# Design review: a minibinder against a PIN-family toxin

The binder covers a largely helical face of its target, where hydrophobic side chains lie among polar residues and lysines. That target is a putative PIN-family toxin component of a toxin-antitoxin system from Pseudomonadota, and the sequence may represent just one domain. All structures and binding effects here are computed predictions, not measurements.

Target sequence: MHSDYLVIDTNILISGLLFPKSNPNLAVKKALLGYTICVSQATFDEFLEVSARPKFAKYFSIQEREEFIANLLDAVKFVEIKETITDCQDPKDNKFLEVAISAKAKYLVTGDKKDLLSMNPYRNVEIISVSEFLAETR

Starting binder, 75 residues: MFSERAKSLISQLNALRNYFQNDIDVDFDDFDVILHEIIRADLTDEEFDILIKLYQEYLKEFKEYIKKKEKKKKQ

Predicted structure:
């Protein structure tokens, strides 16, 4: 079975780690079961850096973080970036578009209403919210 | 003393709570948006902890509100 490619915003991954019973984590689980999650070194490194911040230490253990990382590493596809994108108002978000375009991803899942979601559709990539992704049956 | 960013996020959470308490449309994406901003913001540990506590409390209330609304539809 050939899975469609998907990009997930770092903040959705962090939200899932913070709140395992939340809709963001349901979206991560749906993505792991039905899609191939694509990352670049830059987006994966951002997740590693953010999830290690001291402010999160009381919300999930080192073991919980390591298990989440191991599960991601077993499932993600590392994509080589083929073009530079500068279209985002927040330049830190361009890396998600770069992965999505380079991977030819079907979806970019994000909670960023003021920037990324307002850019939908971005070329052939559908930029959708957690709720939209969870409601998707295709 | 809370930063202006933290005060703004608290105000947004309070607004969401007021909206669904008055039957104004709120959905789970509205809470996900605010959580996204809490995660990204340069907050002190105290500010972060208070915002996360408030987020969790209001989300729990919202889930209860949704359950009540669903029971009314079945009646």
């Amino acid at each position: 079975m050939h899975s469609d490619y998907l990009v997930i915003d770092t903040n959705i991954l962090i939200s899932g780690l913070l709140f395992p019973k939340s809709n963001p984590n349901l979206a991560v689980k749906k993505a792991l079961l039905g899609y191939t999650i694509c990352v670049s070194q830059a987006t994966f490194d951002e997740f590693l850096e953010v999830s290690a911040r001291p402010k999160f230490a009381k919300y999930f253990s080192i073991q919980e973080r390591e298990e989440f990382i191991a599960n991601l590493l077993d499932a993600v596809k590392f994509v080589e970036i083929k073009e530079t994108i500068t279209d985002c108002q927040d330049p830190k978000d361009n890396k998600f578009l770069e992965v999505a375009i380079s991977a030819k991803a079907k979806y970019l899942v994000t909670g960023d209403k003021k920037d990324l979601l307002s850019m939908n559709p971005y070329r052939n990539v559908e930029i959708i919210s957690v709720s939209e992704f969870l409601a998707e049956t295709r | 003393m809370f930063s202006e960013r933290a005060k703004s996020l608290i105000s947004q959470l309070n607004a969401l709570r007021n909206y669904f308490q008055n039957d104004i449309d709120v959905d789970f994406d509205d809470f996900d948006v605010i959580l996204h901003e809490i995660i990204r913001a340069d907050l002190t540990d105290e500010e972060f902890d208070i915002l996360i506590k408030l987020y969790q409390e209001y989300l729990k209330e919202f889930k209860e509100y949704i359950k009540k609304k669903e029971k009314k539809k079945k009646q």

The binder's second helix runs from the target's Ser129 and Ser131, past Lys113 and Asn11, to a hydrophobic patch around Ile14 and Leu18. Its third helix covers the target's Phe19, Lys55, Phe56, Lys58 and Tyr59. Each mutant is compared with its parent, the best design up to that point. Mutated positions always belong to the binder.

## 1. Position 56

Introduced into this binder, alanine in place of Gln56 is a predicted improvement for binding. Both side chains pack from the third helix against the target's Phe19. A methyl group may suit that ring better than a flexible polar amide, and alanine also favors helices. The gain comes despite a lost hydrogen bond from the binder's Ala41 backbone to the target's Lys55. This mutant becomes the parent.

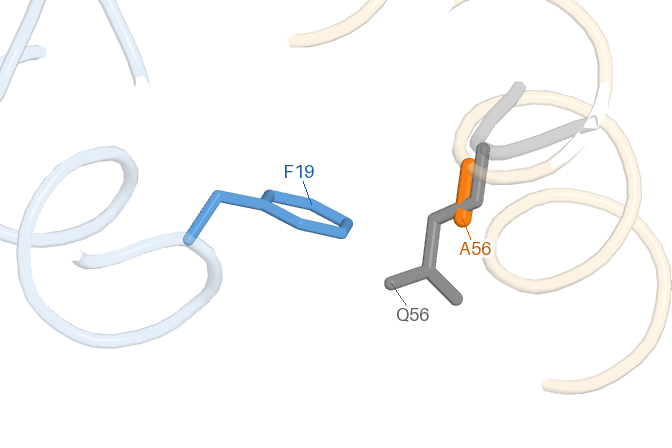
Alanine in place of Gln56 beside the target's Phe19, with the old side chain gray, the new one orange and target residues blue. Throughout, dashed lines are the polar contacts of just the one model drawn; the discussion ignores those that don't recur across predictions.

## 2. Positions 40 and 48

I'd call histidine in place of Arg40, with glutamine in place of Phe48, a heavy loser for predicted binding. In the parent, Arg40 forms salt bridges with the target's Asp90, Asp93 and Asp112, while Phe48 lies against its Lys55, Phe56 and Tyr59. The mutant cannot be placed reliably, so its contacts are unknown. A polar amide plausibly suits that aromatic patch poorly, but either mutation could be responsible. The parent stays.

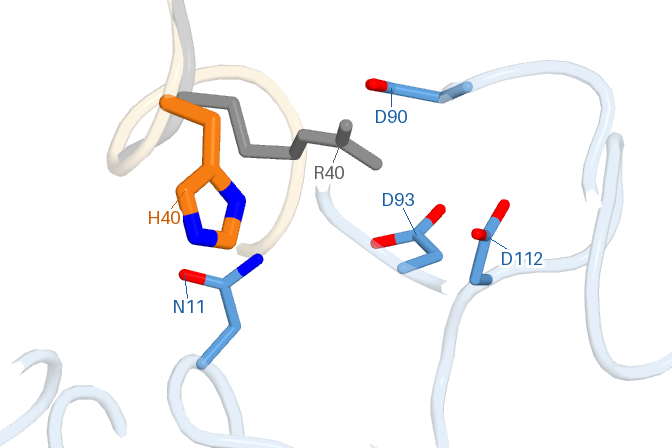
Histidine in place of Arg40, overlaid on the parent's pose, with the target's Asn11, Asp90, Asp93 and Asp112.

## 3. Positions 32 and 36

In silico, isoleucine in place of Asp32, with serine in place of His36, should raise affinity for the target. Asp32 touches the target's Pro24, whereas isoleucine also reaches Val130, putting a hydrocarbon between nonpolar neighbors. Serine stays against the target's Asn11 but gives up histidine's hydrogen bond to it and the contact with Asp112. The binder's Ala41 backbone bond returns. Better hydrophobic packing is a likely explanation, though neither mutation is tested alone. Both carry forward.

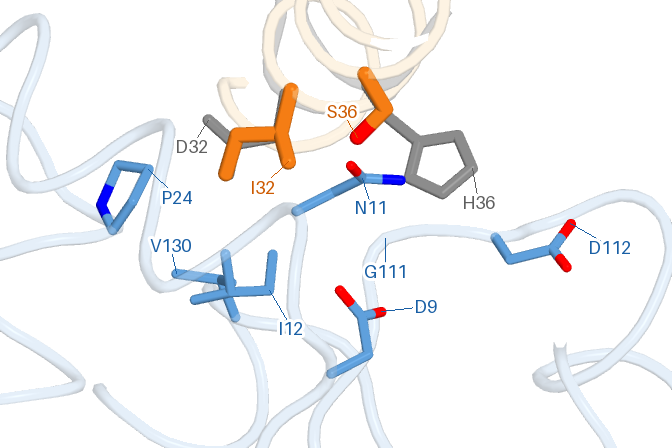
Isoleucine in place of Asp32 and serine in place of His36, with target residues including Asn11, Pro24, Asp112 and Val130.

## 4. Positions 35 and 48

Methionine in place of both Leu35 and Phe48 is a neutral change for predicted binding. Met35 keeps the target's Phe19 but loses Ser15, and Met48 keeps Phe56 and Tyr59 but loses Lys55. Meanwhile, the binder's Ile38 backbone bonds to the target's Lys55, and its Ile39 reaches Asn11. These gains may offset the losses, and a flexible hydrophobic side chain appears tolerable at both positions. Neither mutation is kept.

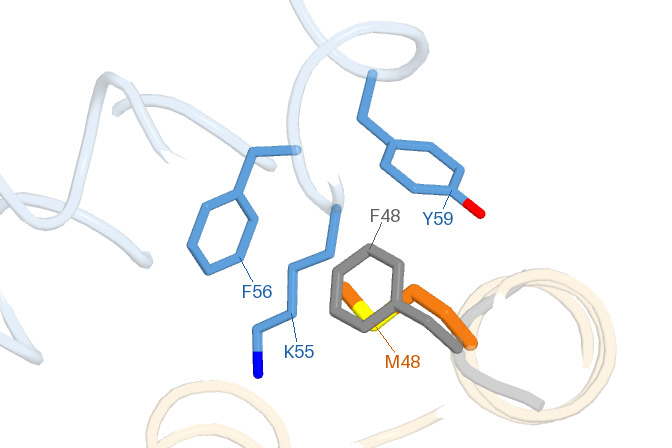
Methionine in place of Phe48, with the target's Lys55, Phe56 and Tyr59.

## 5. Positions 28 and 40

I'd call aspartate in place of Phe28, with serine in place of Arg40, a winner for predicted binding. Phenylalanine only rests on the target's Asn23, while aspartate adds a hydrogen bond, a natural match for an amide. Serine gives up arginine's salt bridge to the target's Asp90 and only grazes Asn11. The binder's Ile39 gains contact with that asparagine, and its Ala41 backbone bond disappears.

The arginine's salt bridge therefore looks dispensable, although the credit cannot be divided between the mutations. This mutant is the new parent.

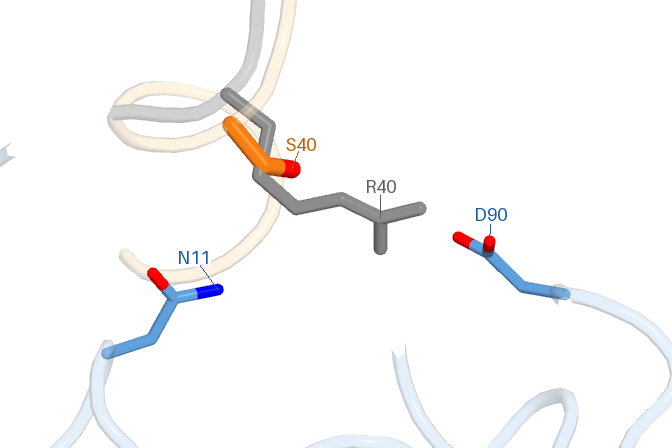
Serine in place of Arg40, with the target's Asn11 and Asp90.

## 6. Positions 29 and 33

In silico, phenylalanine in place of Asp29, with threonine in place of Val33, should lower affinity sharply. Asp29 hydrogen bonds to the target's Ser129 and Ser131, including the latter's backbone. Phenylalanine cannot accept those bonds and instead leans on Lys113, Leu117 and Ser129. Threonine retains valine's contact with the target's Lys113 and adds a bond to the Gly111 backbone. Losing the aspartate's network is the likelier cause. The parent stands.

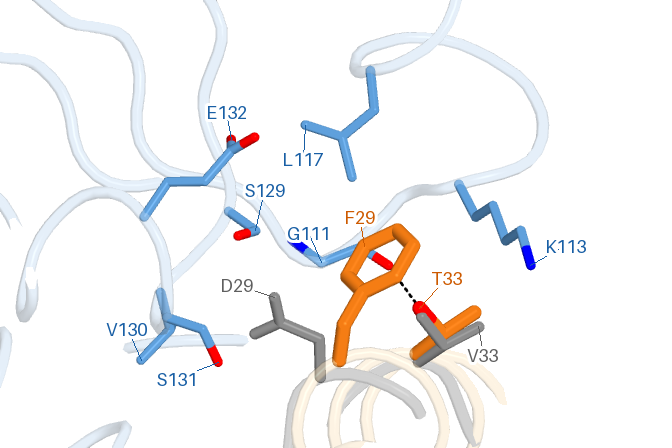
Phenylalanine in place of Asp29 and threonine in place of Val33, with target residues including Gly111, Lys113, Leu117, Ser129 and Ser131.

## 7. Position 39

Introduced into this binder, valine in place of Ile39 is a predicted setback for binding. Isoleucine fits against the target's Asn11, Ile14, Ser15 and Leu18, and its backbone hydrogen bonds to Lys55. Valine retains only the Ile14 contact. Since both residues are hydrophobic and branched, the site seems to need the reach of isoleucine's extra carbon. Ile39 stays.

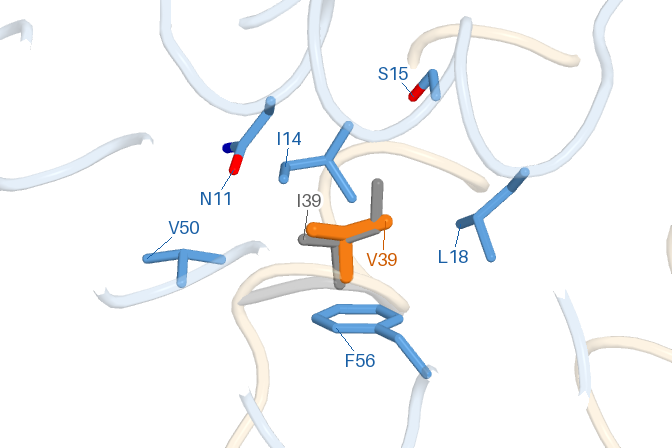
Valine in place of Ile39, with target residues including Asn11, Ile14, Ser15 and Leu18.

## 8. Positions 28 and 49

I'd call glutamine in place of Asp28, with methionine in place of Asp49, a major loser for predicted binding. In the parent, Asp28 hydrogen bonds to the target's Asn23, and Asp49 pairs with its Lys58 and bonds to Tyr59. No dependable binding arrangement emerges for the mutant. Methionine can replace neither polar interaction of Asp49, making it a reasonable suspect, but glutamine may contribute. Both aspartates remain.

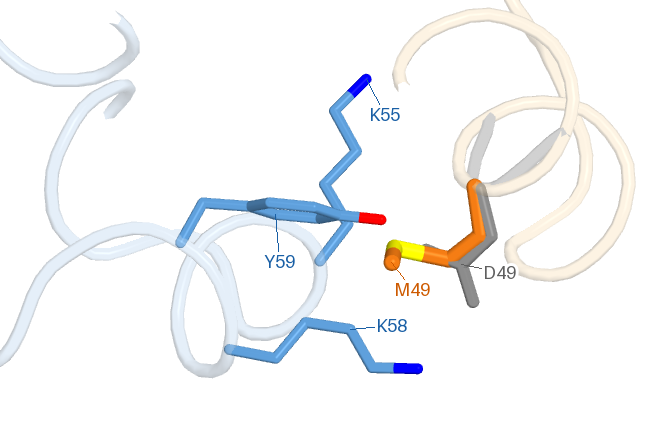
Methionine in place of Asp49, overlaid on the parent's pose, with the target's Lys55, Lys58 and Tyr59.

## 9. Positions 68 and 72

In silico, arginine in place of Lys68, with glutamate in place of Lys72, should not alter affinity appreciably. Both lie late in the third helix and have no lasting contact with the target, before or after. Even a charge reversal seems to matter little here, and the parent is unchanged.

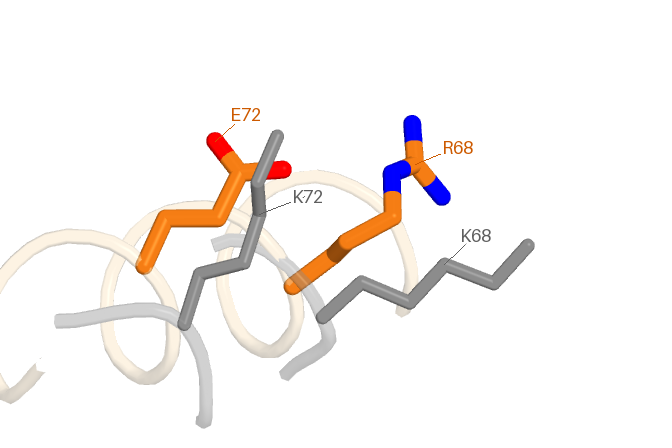
Arginine in place of Lys68 and glutamate in place of Lys72, with no target residue close enough to draw.

## 10. Positions 1, 45 and 53

Together, glycine in place of Met1, phenylalanine in place of Asp45 and alanine in place of Lys53 are a predicted improvement for binding. Positions 1 and 53 stay clear of the target. Asp45 only brushes the target's Lys55, whereas phenylalanine packs against both Pro54 and Lys55. A proline ring and a lysine's hydrocarbon stem make a good surface for an aromatic group, so Phe45 is the probable contributor, though it is not isolated. All three mutations carry forward.

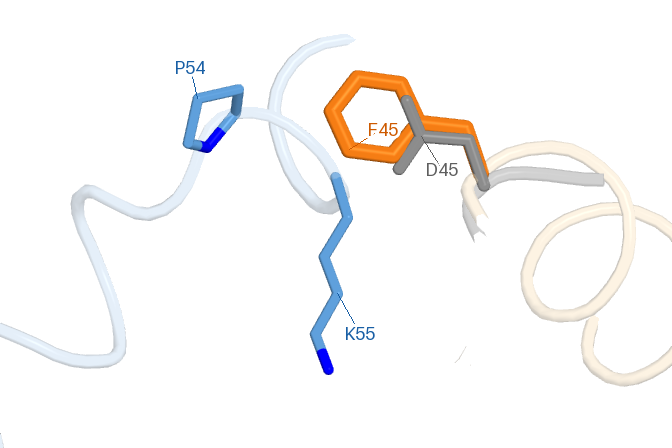
Phenylalanine in place of Asp45, with the target's Pro54 and Lys55.

## 11. Position 34

I'd call valine in place of Ile34 neutral for predicted binding. Although this position is in the second helix, neither residue engages the target consistently. The binder's Ala41 backbone bond to the target's Lys55 reappears without evident benefit, so it seems a poor guide to quality. The parent stays.

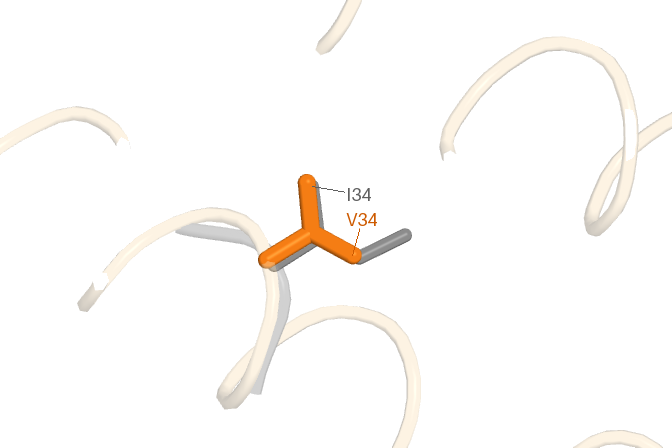
Valine in place of Ile34, with no target residue close enough to draw.

## 12. Position 73

In silico, glutamate in place of Lys73 should leave affinity about the same. Near the end of the third helix, neither charge finds a steady partner on the target. The mutation is not kept.

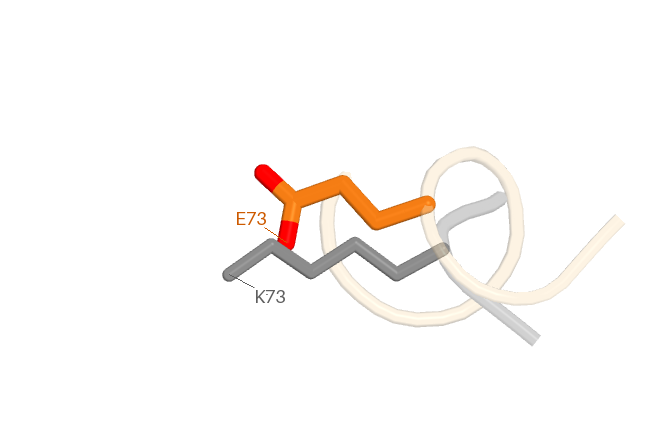
Glutamate in place of Lys73, with no target residue within drawing range.

## 13. Position 60

Introduced into this binder, alanine in place of Lys60 is a neutral change for predicted binding. This third-helix lysine has no persistent target contact to lose, and alanine adds none. The parent stands.

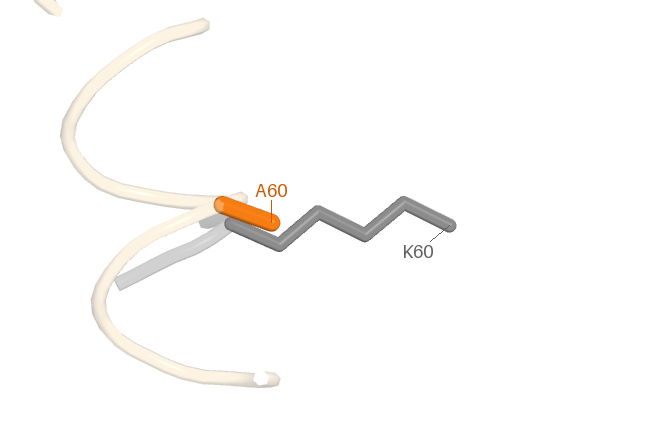
Alanine in place of Lys60, with no target residue near enough to show.

## 14. Positions 11 and 59

I'd call alanine in place of the binder's Ser11, with methionine in place of its Leu59, neutral for predicted binding. These positions, in the first and third helices respectively, remain outside the interface. A hydrogen bond that the parent's Ser40 now makes to the target's Asn11 is lost, apparently at little cost. Neither mutation carries forward.

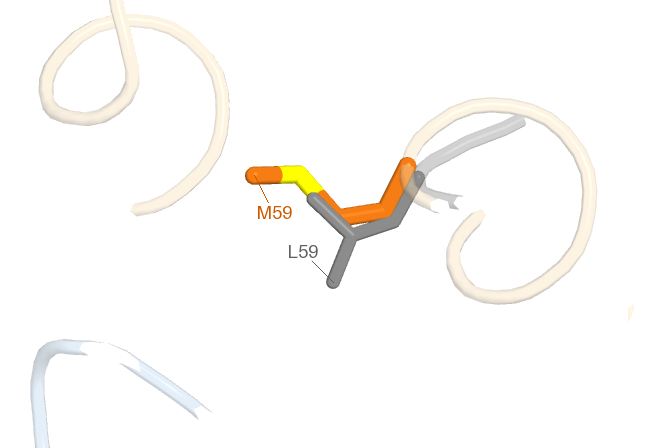
Methionine in place of Leu59, with no target residue close enough to draw.

## 15. Positions 4 and 14

In silico, proline in place of Glu4, with aspartate in place of Asn14, should not shift affinity much. Neither first-helix position holds a target contact in either design. Proline often disrupts helices but may be tolerated this near the start of one. The parent is retained.

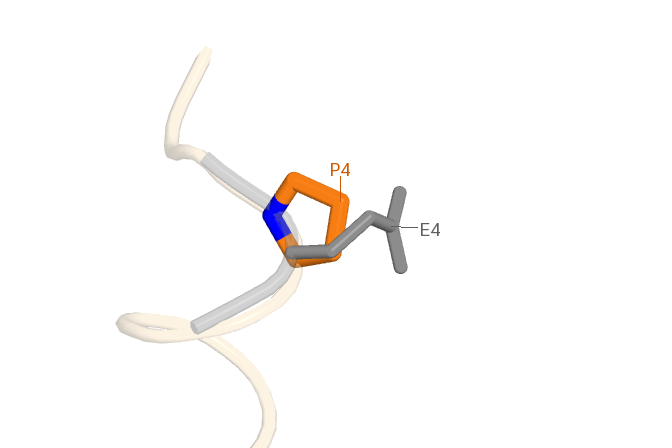
Proline in place of Glu4, with no target residue within drawing range.

## 16. Positions 39 and 45

Threonine in place of Ile39, with alanine in place of Phe45, is a large predicted setback for binding. Threonine touches the target's Ile14 and Phe56 but loses Asn11, Ser15, Leu18 and the backbone bond to Lys55. Alanine no longer reaches the target's Pro54 or Lys55. The binder's Ser36 and Ser40 also lose their hydrogen bonds to Asn11, while its Ala41 backbone bond returns.

As with valine, a shorter residue at 39 appears to underfill the site, and removing the ring at 45 probably compounds the loss. The parent stays.

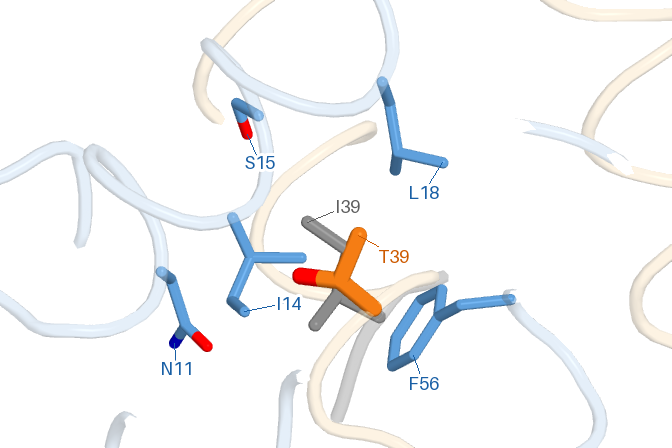
Threonine in place of Ile39, with the target's Asn11, Ile14, Ser15, Leu18 and Phe56.

## 17. Position 19

I'd call asparagine in place of the binder's Tyr19 neutral for predicted binding. The change in size is substantial, but neither residue makes regular contact with the target from the first helix. The mutation is set aside.

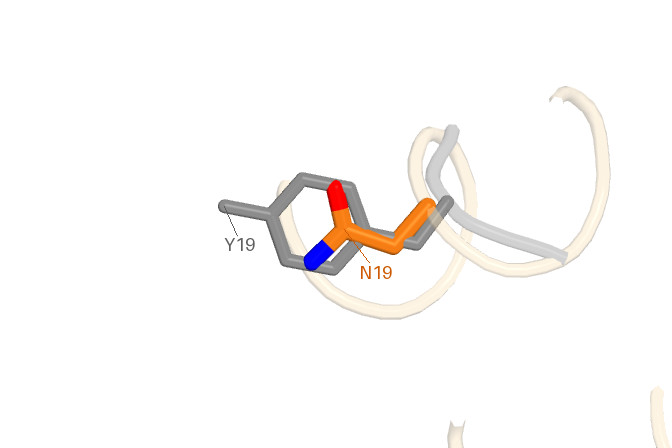
Asparagine in place of Tyr19, with no target residue near enough to show.

## 18. Positions 36, 41 and 48

In silico, histidine in place of Ser36, glycine in place of Ala41 and tyrosine in place of Phe48 should together lower affinity greatly. Histidine recovers its original contacts with the target's Asn11 and Asp112, and Gly41, in the loop, makes a backbone bond to Lys55. Tyrosine keeps the target's Lys55 but loses Phe56 and Tyr59. The binder also loses the salt bridge from its Asp30 to Lys113 and the contact between its Ala56 and Phe19.

Tyrosine's hydroxyl may fit the aromatic patch poorly, but histidine's bulk or glycine's flexibility could also disturb the interface. The parent stands.

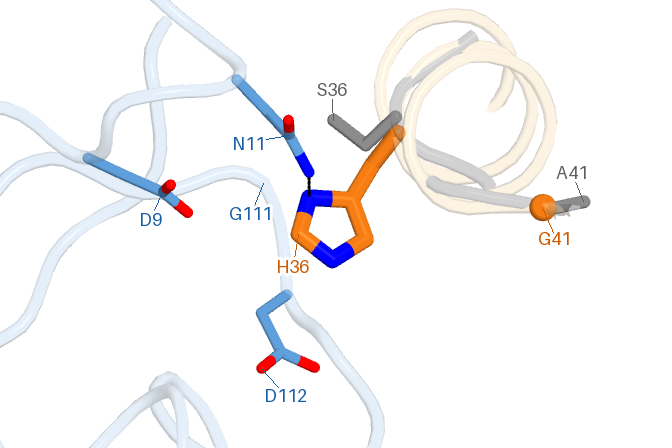
Histidine in place of Ser36 and glycine in place of Ala41, with the target's Asp9, Asn11, Gly111 and Asp112.

## The best design

Mutant 10 is the best overall, with a confidently modelled interface and far better predicted binding than the start. It carries Gly1, Asp28, Ile32, Ser36, Ser40, Phe45, Ala53 and Ala56.

Its sequence: GFSERAKSLISQLNALRNYFQNDIDVDDDDFIVILSEIISADLTFEEFDILIALYAEYLKEFKEYIKKKEKKKKQ

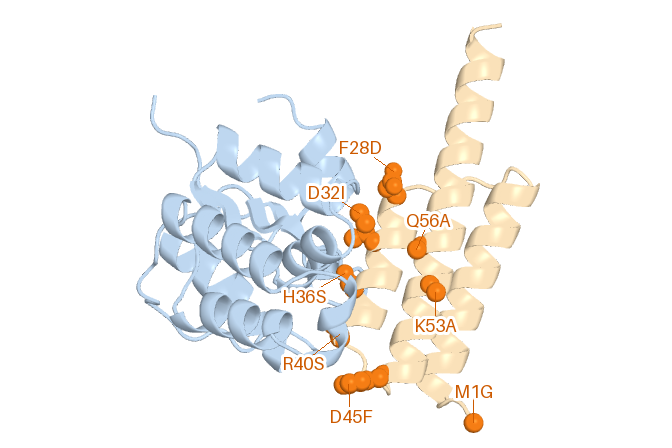
The whole final complex, with the target pale blue, the binder pale orange and side chains that differ from the start as orange spheres.

## What this target wants

The predictions favor a well-filled hydrophobic center. The clearest case is the binder's Ile39, against the target's Ile14, Ser15 and Leu18. Position 48 suits phenylalanine, or apparently methionine, against the target's Phe56 and Tyr59. The binder's Leu35, Ile52, Tyr55 and a small Ala56 surround the target's Phe19. Isoleucine at 32 and phenylalanine at 45 extend the packing, though both arrived with other mutations.

Around that center, the predictions favor aspartates with specific target partners: Asp28 with Asn23, Asp29 with Ser129 and Ser131, Asp30 with Lys113, and Asp49 with Lys58 and Tyr59. Small serines at 36 and 40 suit the space beside the target's Asn11.

The main thing to avoid is shortening Ile39. Hydrophobic replacements for Asp29 or Asp49, and glutamine or tyrosine at 48, also look risky, although each appears only in combination. Mutations confined to positions outside the interface leave predicted binding essentially unchanged.